The target is a response regulatory domain-containing protein from Nitrospiraceae, or possibly a single domain of it. Its sequence is: MGSINQSLYTKGRRLRPEVKVEKIRILLANHPLMLPDDIRNLVEEQEDMEIVGDCRGPMKILQEAGRTKADAVILAHEGTQEPGLCSQLLAVYPDLTILGVTADMTAGFVRQMCSRRHALAEIKKQDVIDRLRTAVRDPCSEREG

The site we are considering is mostly helical, with a mixture of hydrophobic, polar and positively charged side chains.

Our starting design is a 63-residue minibinder: HRYRFFSESSLDELNRAAERAEETGDYDELKAAARRAARREGLRIRFLGSRGLFYFLVEVLQQ

Predicted complex (target, then binder):
Amino acid sequence: MGSINQSLYTKGRRLRPEVKVEKIRILLANHPLMLPDDIRNLVEEQEDMEIVGDCRGPMKILQEAGRTKADAVILAHEGTQEPGLCSQLLAVYPDLTILGVTADMTAGFVRQMCSRRHALAEIKKQDVIDRLRTAVRDPCSEREG
Amino acid sequence: HRYRFFSESSLDELNRAAERAEETGDYDELKAAARRAARREGLRIRFLGSRGLFYFLVEVLQQ
């Protein structure tokens, strides 16, 4: 159902001529559940997205994500637990973004890996160990603000 | 050089093994199937799994 899209796009917008936007490459993954047709339709409506594949089976999905050079994978699931395929995809493709949605698209998750590099300057012995401890205990913390 | 990937027939076999592994929680059959398929197709593979998760990467180095 496109009710969310209707509320977000209540007025027309002007296309900017000569602006080229590199498209987000989307793989549709039908595991463990078949994706609802609404997901394909929503993605196809986006100027900045393209579907690079639509496949079934966990091993096919793992291979196709790499072969098609997908930026993101969309999958459907039930309940609050994410499928094991998500961890497998991120282990093979650490830069991948995964969107998981319930079949009725009322809930979901976005999963990404974080990789951060923090330079250390003028450090003391205890500073090094404290920084290591902190990084180990909070590996994906956002430090905005 | 570029990575190569399994053929469709190998993927069918591996998908069936993966589905069985998901049902049982035992991934040894899938690992063995992947090794057989890689030998058959001349591919190098690597298992990246730990602690009950199974990962692998298919890698072929061109000469």

Every structure and binding outcome here is a computational estimate, and none has been measured. Each mutant is made from the best design so far and compared with it. The starting design cannot be placed reliably on the target, so we begin without contacts to guide us.

Q: Weaker or stronger: the binder with Phe54→Leu/Tyr55→Pro, which removes two neighboring aromatic rings from a loop?

A: Neither, by prediction. There is still no reliable pose to interpret, and we keep the starting design.

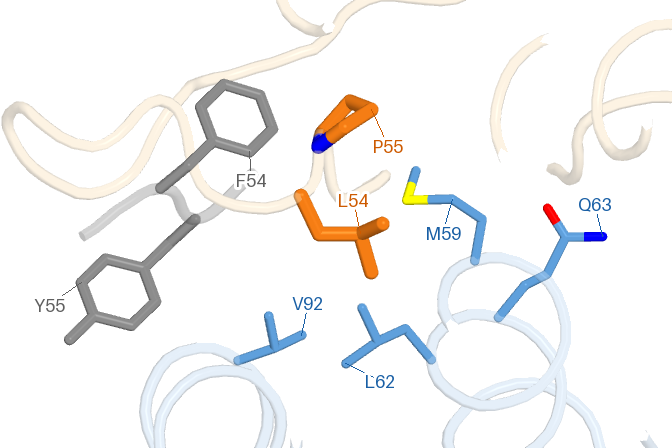
Phe54→Leu/Tyr55→Pro, with the earlier binder overlaid on the new pose, old side chains in gray, new ones in orange, and target Met59, Leu62, Gln63 and Val92 in blue. Dashes in these pictures mark polar contacts in a single prediction; the text follows the consensus of the predictions, so the two can differ.

Q: Evaluate Glu19→Ser/Leu57→Ser, which puts serines in the binder's first helix and second strand: better binder, worse binder, or equivalent?

A: A worse binder, as modelled. Serine generally supports helices and hydrophobic packing poorly, so the fold may suffer, but we have no contacts to check.

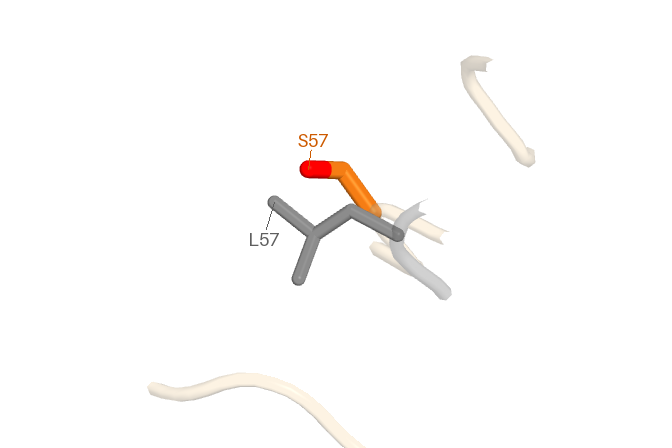
Leu57→Ser, with the earlier binder overlaid on the new pose and no target residue near enough to draw.

Q: Suppose I claim that Arg2→Asp/Ala18→Ile/Leu53→Tyr, changing two loop positions and the first helix, makes a better binder. Agree or disagree?

A: Disagree; it is predicted to bind worse. Its placement remains uncertain, and we cannot tell which mutation is responsible.

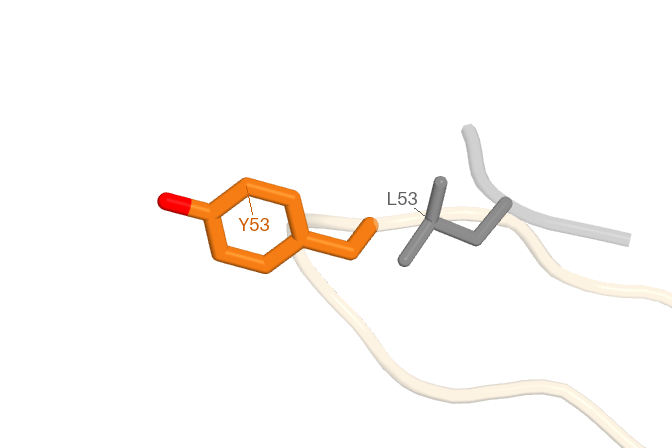
Leu53→Tyr, with the earlier binder overlaid on the new pose and no target residue within drawing range.

Q: Would you estimate that Phe6→Trp/Glu22→Arg/Phe54→Gln improves, impairs, or maintains binding? It enlarges one loop ring, reverses a helix charge and replaces another ring with an amide.

A: It likely impairs binding. No dependable interface emerges to tell us why.

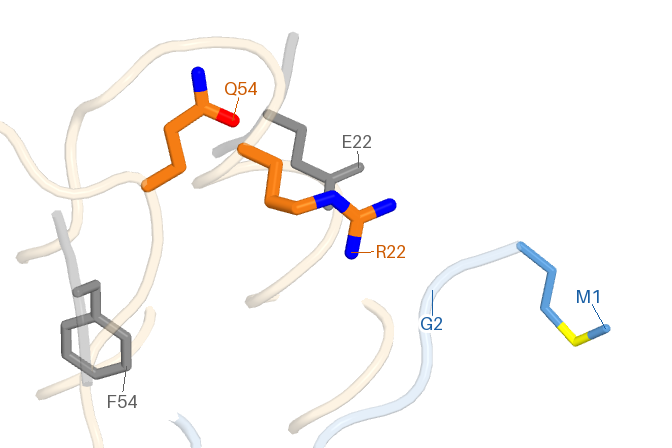
Phe54→Gln and Glu22→Arg with target Met1 and Gly2, the earlier binder overlaid on the new pose.

Q: Tell me, what does Phe54→His/Tyr55→Trp do to affinity? Both loop positions stay aromatic.

A: It lowers the predicted affinity. Different rings bring no settled pose, and the loss goes unexplained.

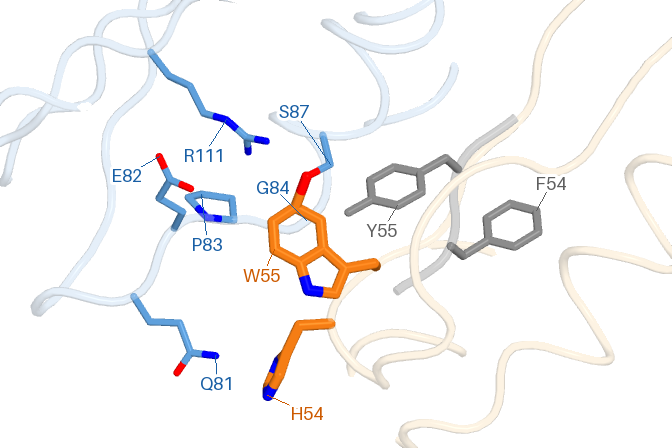
Phe54→His/Tyr55→Trp with target Gln81, Glu82, Pro83, Gly84, Ser87 and Arg111, the earlier binder overlaid on the new pose.

Q: Weaker or stronger: Asn15→Ile/Tyr55→Gln, with a branched hydrophobic residue in the first helix and an amide in the loop?

A: Weaker, in the calculation, again without trustworthy contacts. The starting design remains the best design so far.

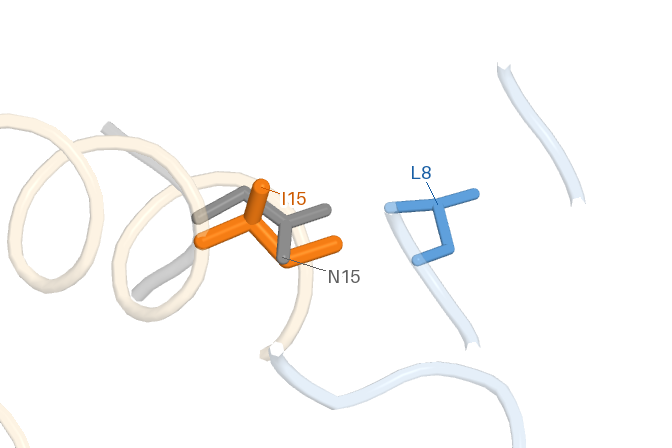
Asn15→Ile with target Leu8, the earlier binder overlaid on the new pose.

Q: Evaluate Phe5→Tyr/Asn15→Asp/Tyr55→Pro, which adds a hydroxyl, a negative charge and a loop proline: better, worse, or equivalent?

A: A better binder by prediction, and we carry all three mutations forward. We now have a credible pose. Binder Tyr5 rests against target Gln63 and Arg67, while binder Pro55 makes no lasting contact. Binder Asp15 nestles against target Gly57, Pro58 and Met59 and hydrogen-bonds to the backbone of Met59 and Lys60.

Those target residues lie where a helix begins. Backbone NH groups in a first turn lack their usual partners, and a carboxylate suits both them and the helix's positive end. This capping plausibly anchors the binder, although we cannot credit Asp15 alone when three residues change together.

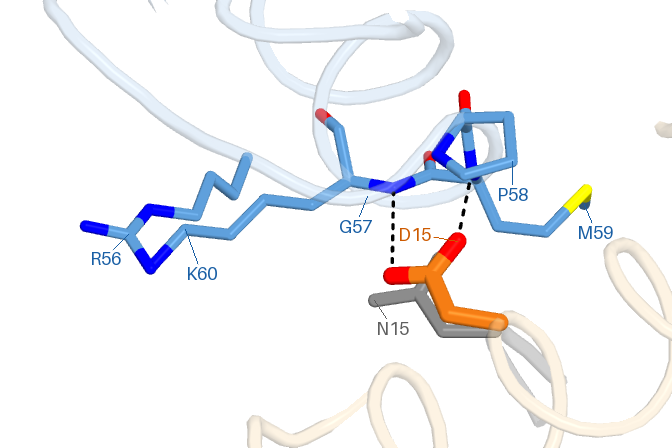
Asn15→Asp with target Arg56, Gly57, Pro58, Met59 and Lys60.

Q: My claim is that Tyr5→Leu/Asp15→Glu beats the best design so far. The tyrosine lies against target Gln63 and Arg67, and the aspartate bonds to the backbone of target Met59 and Lys60. Agree or disagree?

A: Disagree; computed binding is far worse, and the pose is no longer reliable. Glutamate keeps the charge, but its extra methylene may misplace the carboxylate. Leucine also lacks tyrosine's flat face, so either change could be responsible.

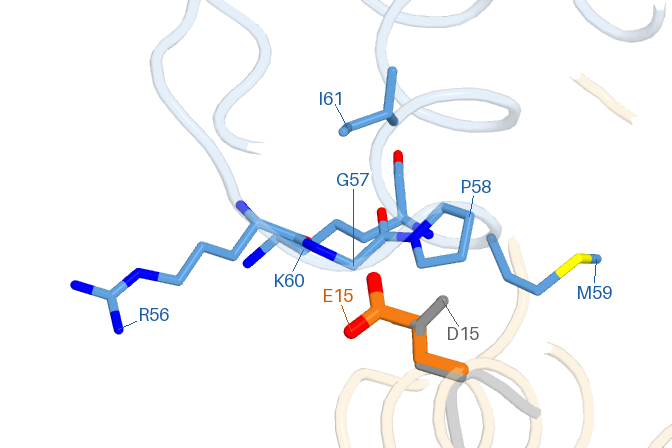
Asp15→Glu overlaid on the earlier pose, with target residues Arg56 through Ile61.

Q: Does Phe6→Ser/Asp15→Tyr/Val58→Phe improve, impair, or maintain binding? In the binder, the Phe6 backbone bonds to target Gln63, Asp15 caps the target helix, and Val58 touches target Met59.

A: It likely impairs binding severely, and the binder loses its defined position. Tyrosine cannot supply a compact carboxylate, and two new rings might crowd target Met59. Losing the ring at binder position 6 may contribute too.

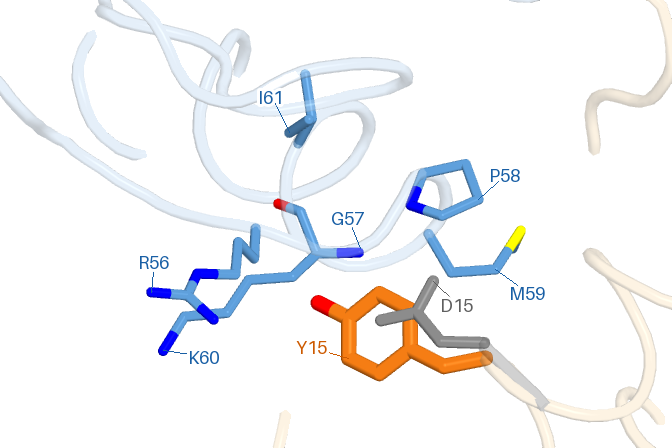
Asp15→Tyr overlaid on the earlier pose, with target residues Arg56 through Ile61.

Q: What does Tyr5→Ala/Asp15→Glu/Leu57→Arg do to affinity? The tyrosine meets target Gln63 and Arg67, the aspartate forms the cap, and the leucine sits against target Gln88, Ala91 and Val92.

A: It lowers expected affinity sharply, leaving no convincing pose. Glutamate again appears in a losing mutant, but never alone: here alanine strips away a packing surface, and arginine brings charge to a partly hydrophobic patch.

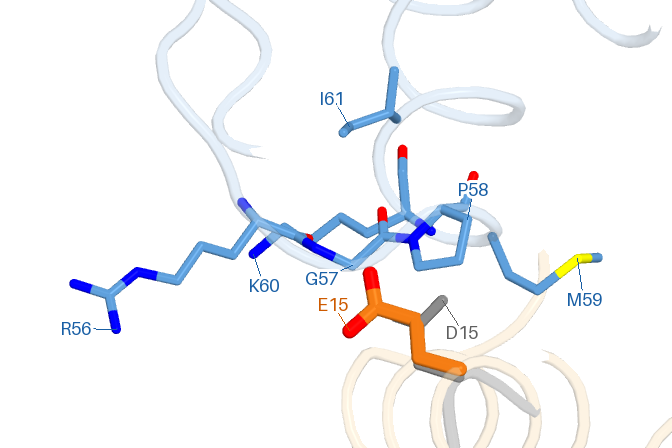
Asp15→Glu in this mutant, superimposed on the earlier pose beside target residues Arg56 through Ile61.

Q: Weaker or stronger: Arg16→Ala/Gly49→Pro/Phe54→Leu? The arginine and glycine have no steady partners on the target. The phenylalanine packs against target Pro58, Leu85 and Gln88, and its backbone bonds to that glutamine.

A: Far stronger, as predicted, and all three mutations stay. The pose shifts: binder Leu54 keeps the backbone bond but gives up the packing, while binder Leu53 gains contact with target His31.

Perhaps proline stiffens the approach to this loop and the smaller leucine lets it reseat. Recall that Phe54→Leu/Tyr55→Pro makes little predicted difference in the starting design, so any benefit from leucine probably depends on context.

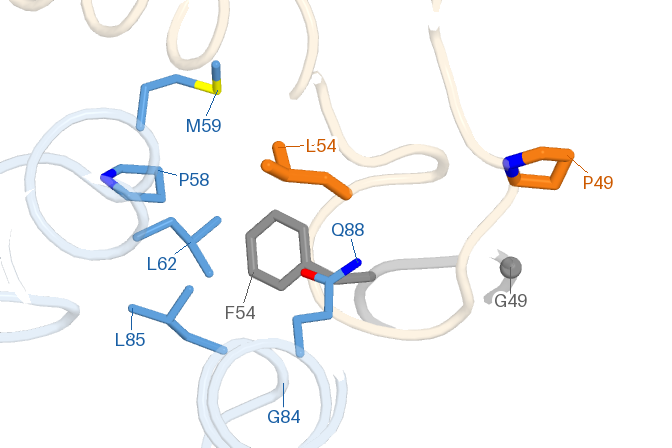
Phe54→Leu and Gly49→Pro with target Pro58, Met59, Leu62, Gly84, Leu85 and Gln88.

Q: Evaluate Glu19→Asp/Glu23→Arg/Leu61→Tyr, at positions with no persistent target contact: better, worse, or equivalent?

A: A far worse binder, as computed. The new residues make no steady contact either, so contacts do not explain the drop. Aspartate may weaken the binder's helix, or the added positive charge may suit this site poorly.

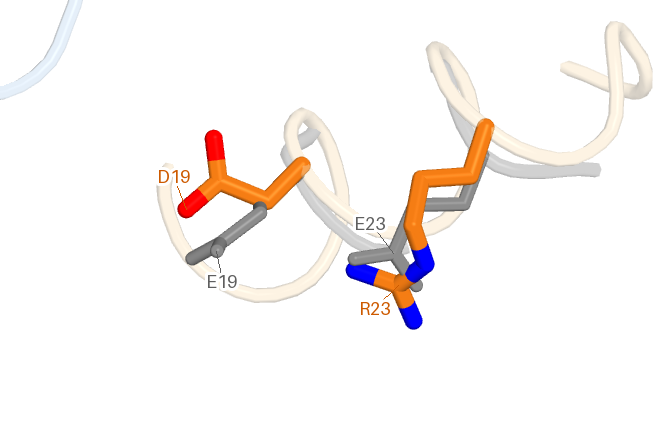
Glu19→Asp and Glu23→Arg, with no target residue close enough to show.

Q: I claim that Phe6→Asn/Arg51→Ser makes a better binder. The phenylalanine bonds through its backbone to target Gln63, and the arginine only grazes target Ser87 and Gln88. Agree or disagree?

A: Disagree; it is expected to bind far worse, and its placement becomes uncertain. Asparagine could make the same backbone bond, so one or both of the old side chains may help hold their loops in shape.

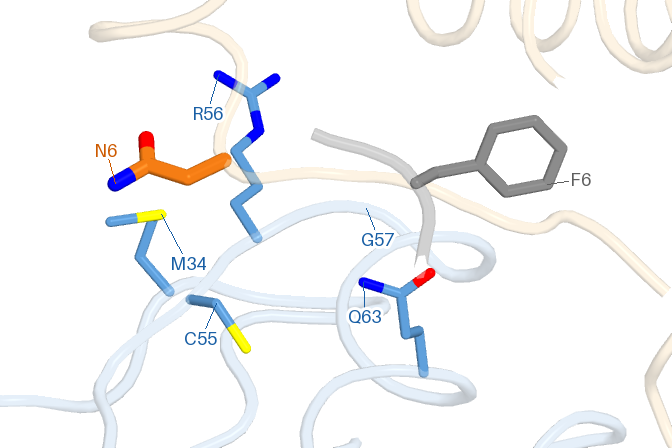
Phe6→Asn overlaid on the earlier pose, with target Met34, Cys55, Arg56, Gly57 and Gln63.

Q: What is your estimate for Thr24→Ser/Leu48→Val: does it improve, impair, or maintain binding? Both side chains shrink, and neither has a steady target contact beforehand.

A: It likely improves binding, and we keep both. Neither new residue engages the target, and binder Leu57 loses its contact with target Val92, so contacts do not account for the gain. Valine's preference for strands might help the binder's first strand.

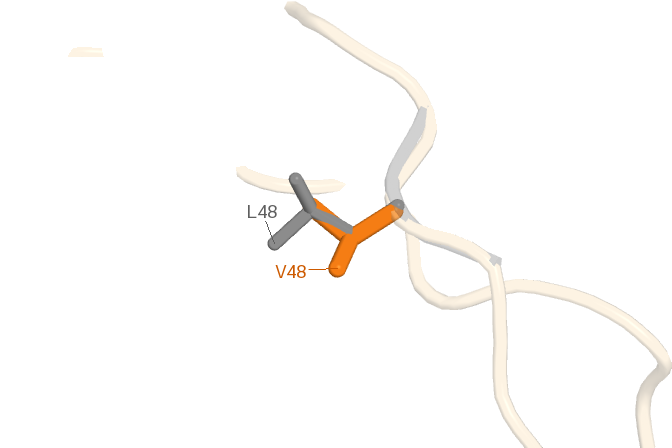
Leu48→Val, with no target residue near enough to draw.

Q: What does Phe6→Val/Arg51→Phe/Leu53→Met do to affinity? The backbones of binder Phe6 and Arg51 bond to target Gln63 and Ser87, respectively. Binder Leu53 lies among target His31, Pro58, Gly84 and Leu85, with backbone bonds to target Gly84 and Gln88.

A: It greatly lowers modelled affinity, and no reliable pose survives. Flexible methionine may fill leucine's place poorly, while the other two mutations could disturb the loops that present backbone bonds.

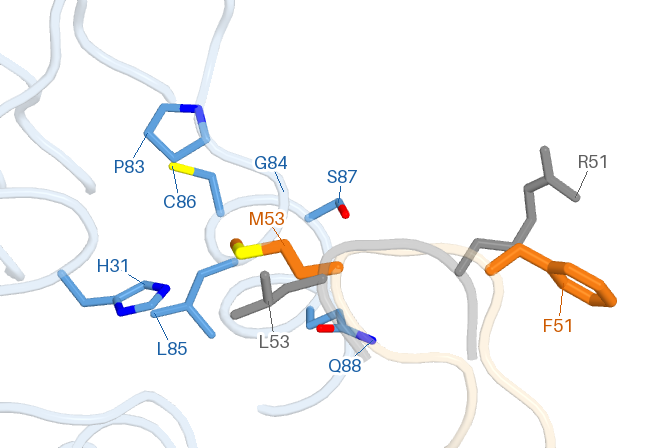
Leu53→Met and Arg51→Phe overlaid on the earlier pose, with target His31 and Pro83 through Gln88.

Q: Weaker or stronger: Gly52→Ala/Leu54→Lys? The glycine brushes target Gly84, Ser87 and Gln88, and the leucine's backbone bonds to that glutamine.

A: Far weaker in the prediction, with the pose again unresolved. The turn may need glycine's small size or unusual backbone angles, or lysine may sit badly beside a hydrophobic surface.

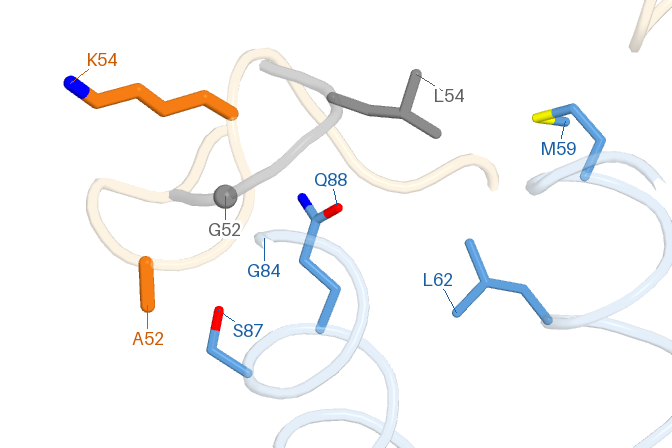
Gly52→Ala/Leu54→Lys overlaid on the earlier pose, with target Met59, Leu62, Gly84, Ser87 and Gln88.

Q: Evaluate Glu22→Leu/Arg44→Glu, which removes a helix charge and reverses a loop charge, neither in steady contact with the target: better, worse, or equivalent?

A: A better binder, as modelled, and both mutations stay. Neither makes a lasting contact, but binder Leu57 regains target Val92. The effect is probably indirect, perhaps through the fold or a more negative overall charge.

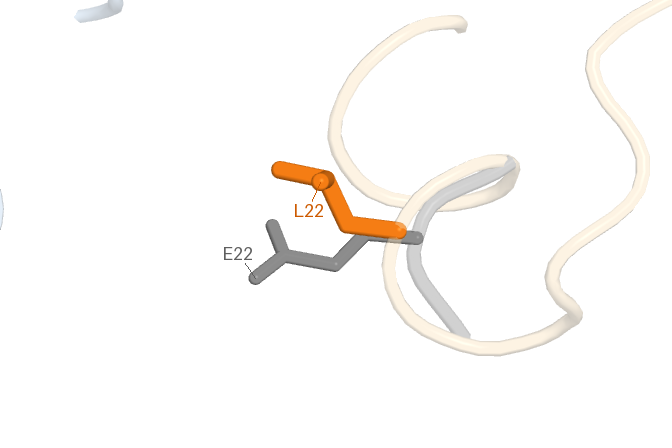
Glu22→Leu, with no target residue within drawing range.

That mutant is the best overall, predicted to bind far better than the start and with a confidently modelled interface. It carries Phe5→Tyr/Asn15→Asp/Arg16→Ala/Glu22→Leu/Thr24→Ser/Arg44→Glu/Leu48→Val/Gly49→Pro/Phe54→Leu/Tyr55→Pro.

Its sequence is: HRYRYFSESSLDELDAAAERALESGDYDELKAAARRAARREGLEIRFVPSRGLLPFLVEVLQQ

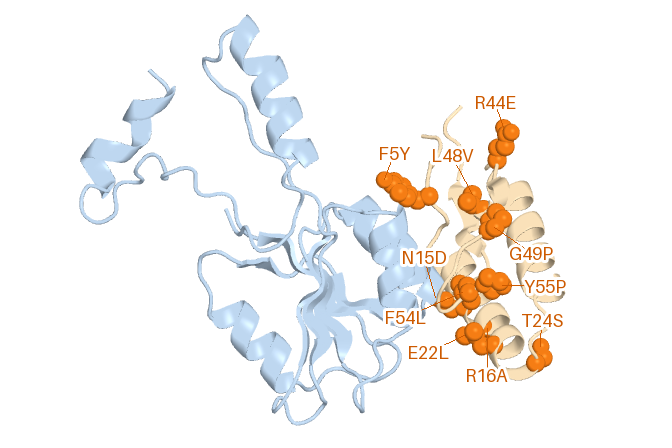
The whole final complex, with the target in pale blue, the binder in pale orange and side chains that differ from the start as orange spheres.

So what does this target want? At the target helix beginning with Pro58, the predictions favor a short carboxylate, binder Asp15, facing the exposed backbone. Around it, the binder's hydrophobic Leu11, Leu14 and Val58 cover target Met59, and binder Glu8 forms a salt bridge with target Lys60. The binder's aromatic Tyr5 lies against target Gln63 and Arg67, while its Phe6 offers a backbone bond to that glutamine.

Around target Gly84 to Val92, the predictions favor a binder loop with glycine at 52 and leucines at 53 and 54. The backbones of binder Arg51, Leu53 and Leu54 supply hydrogen bonds, joined by binder Ser50, with target Gln88 as the main partner. Binder Leu53 packs by target His31 and Leu85, and binder Leu57 against target Leu62, Gln88 and Val92.

The predictions argue against larger side chains at binder position 15, losing the ring at 5, replacing Phe6, altering residues 51 to 53, and placing polar or charged residues at 54 or 57. Each preference is inferred from mutations made in combination, and even positions without steady target contacts can change predicted binding greatly.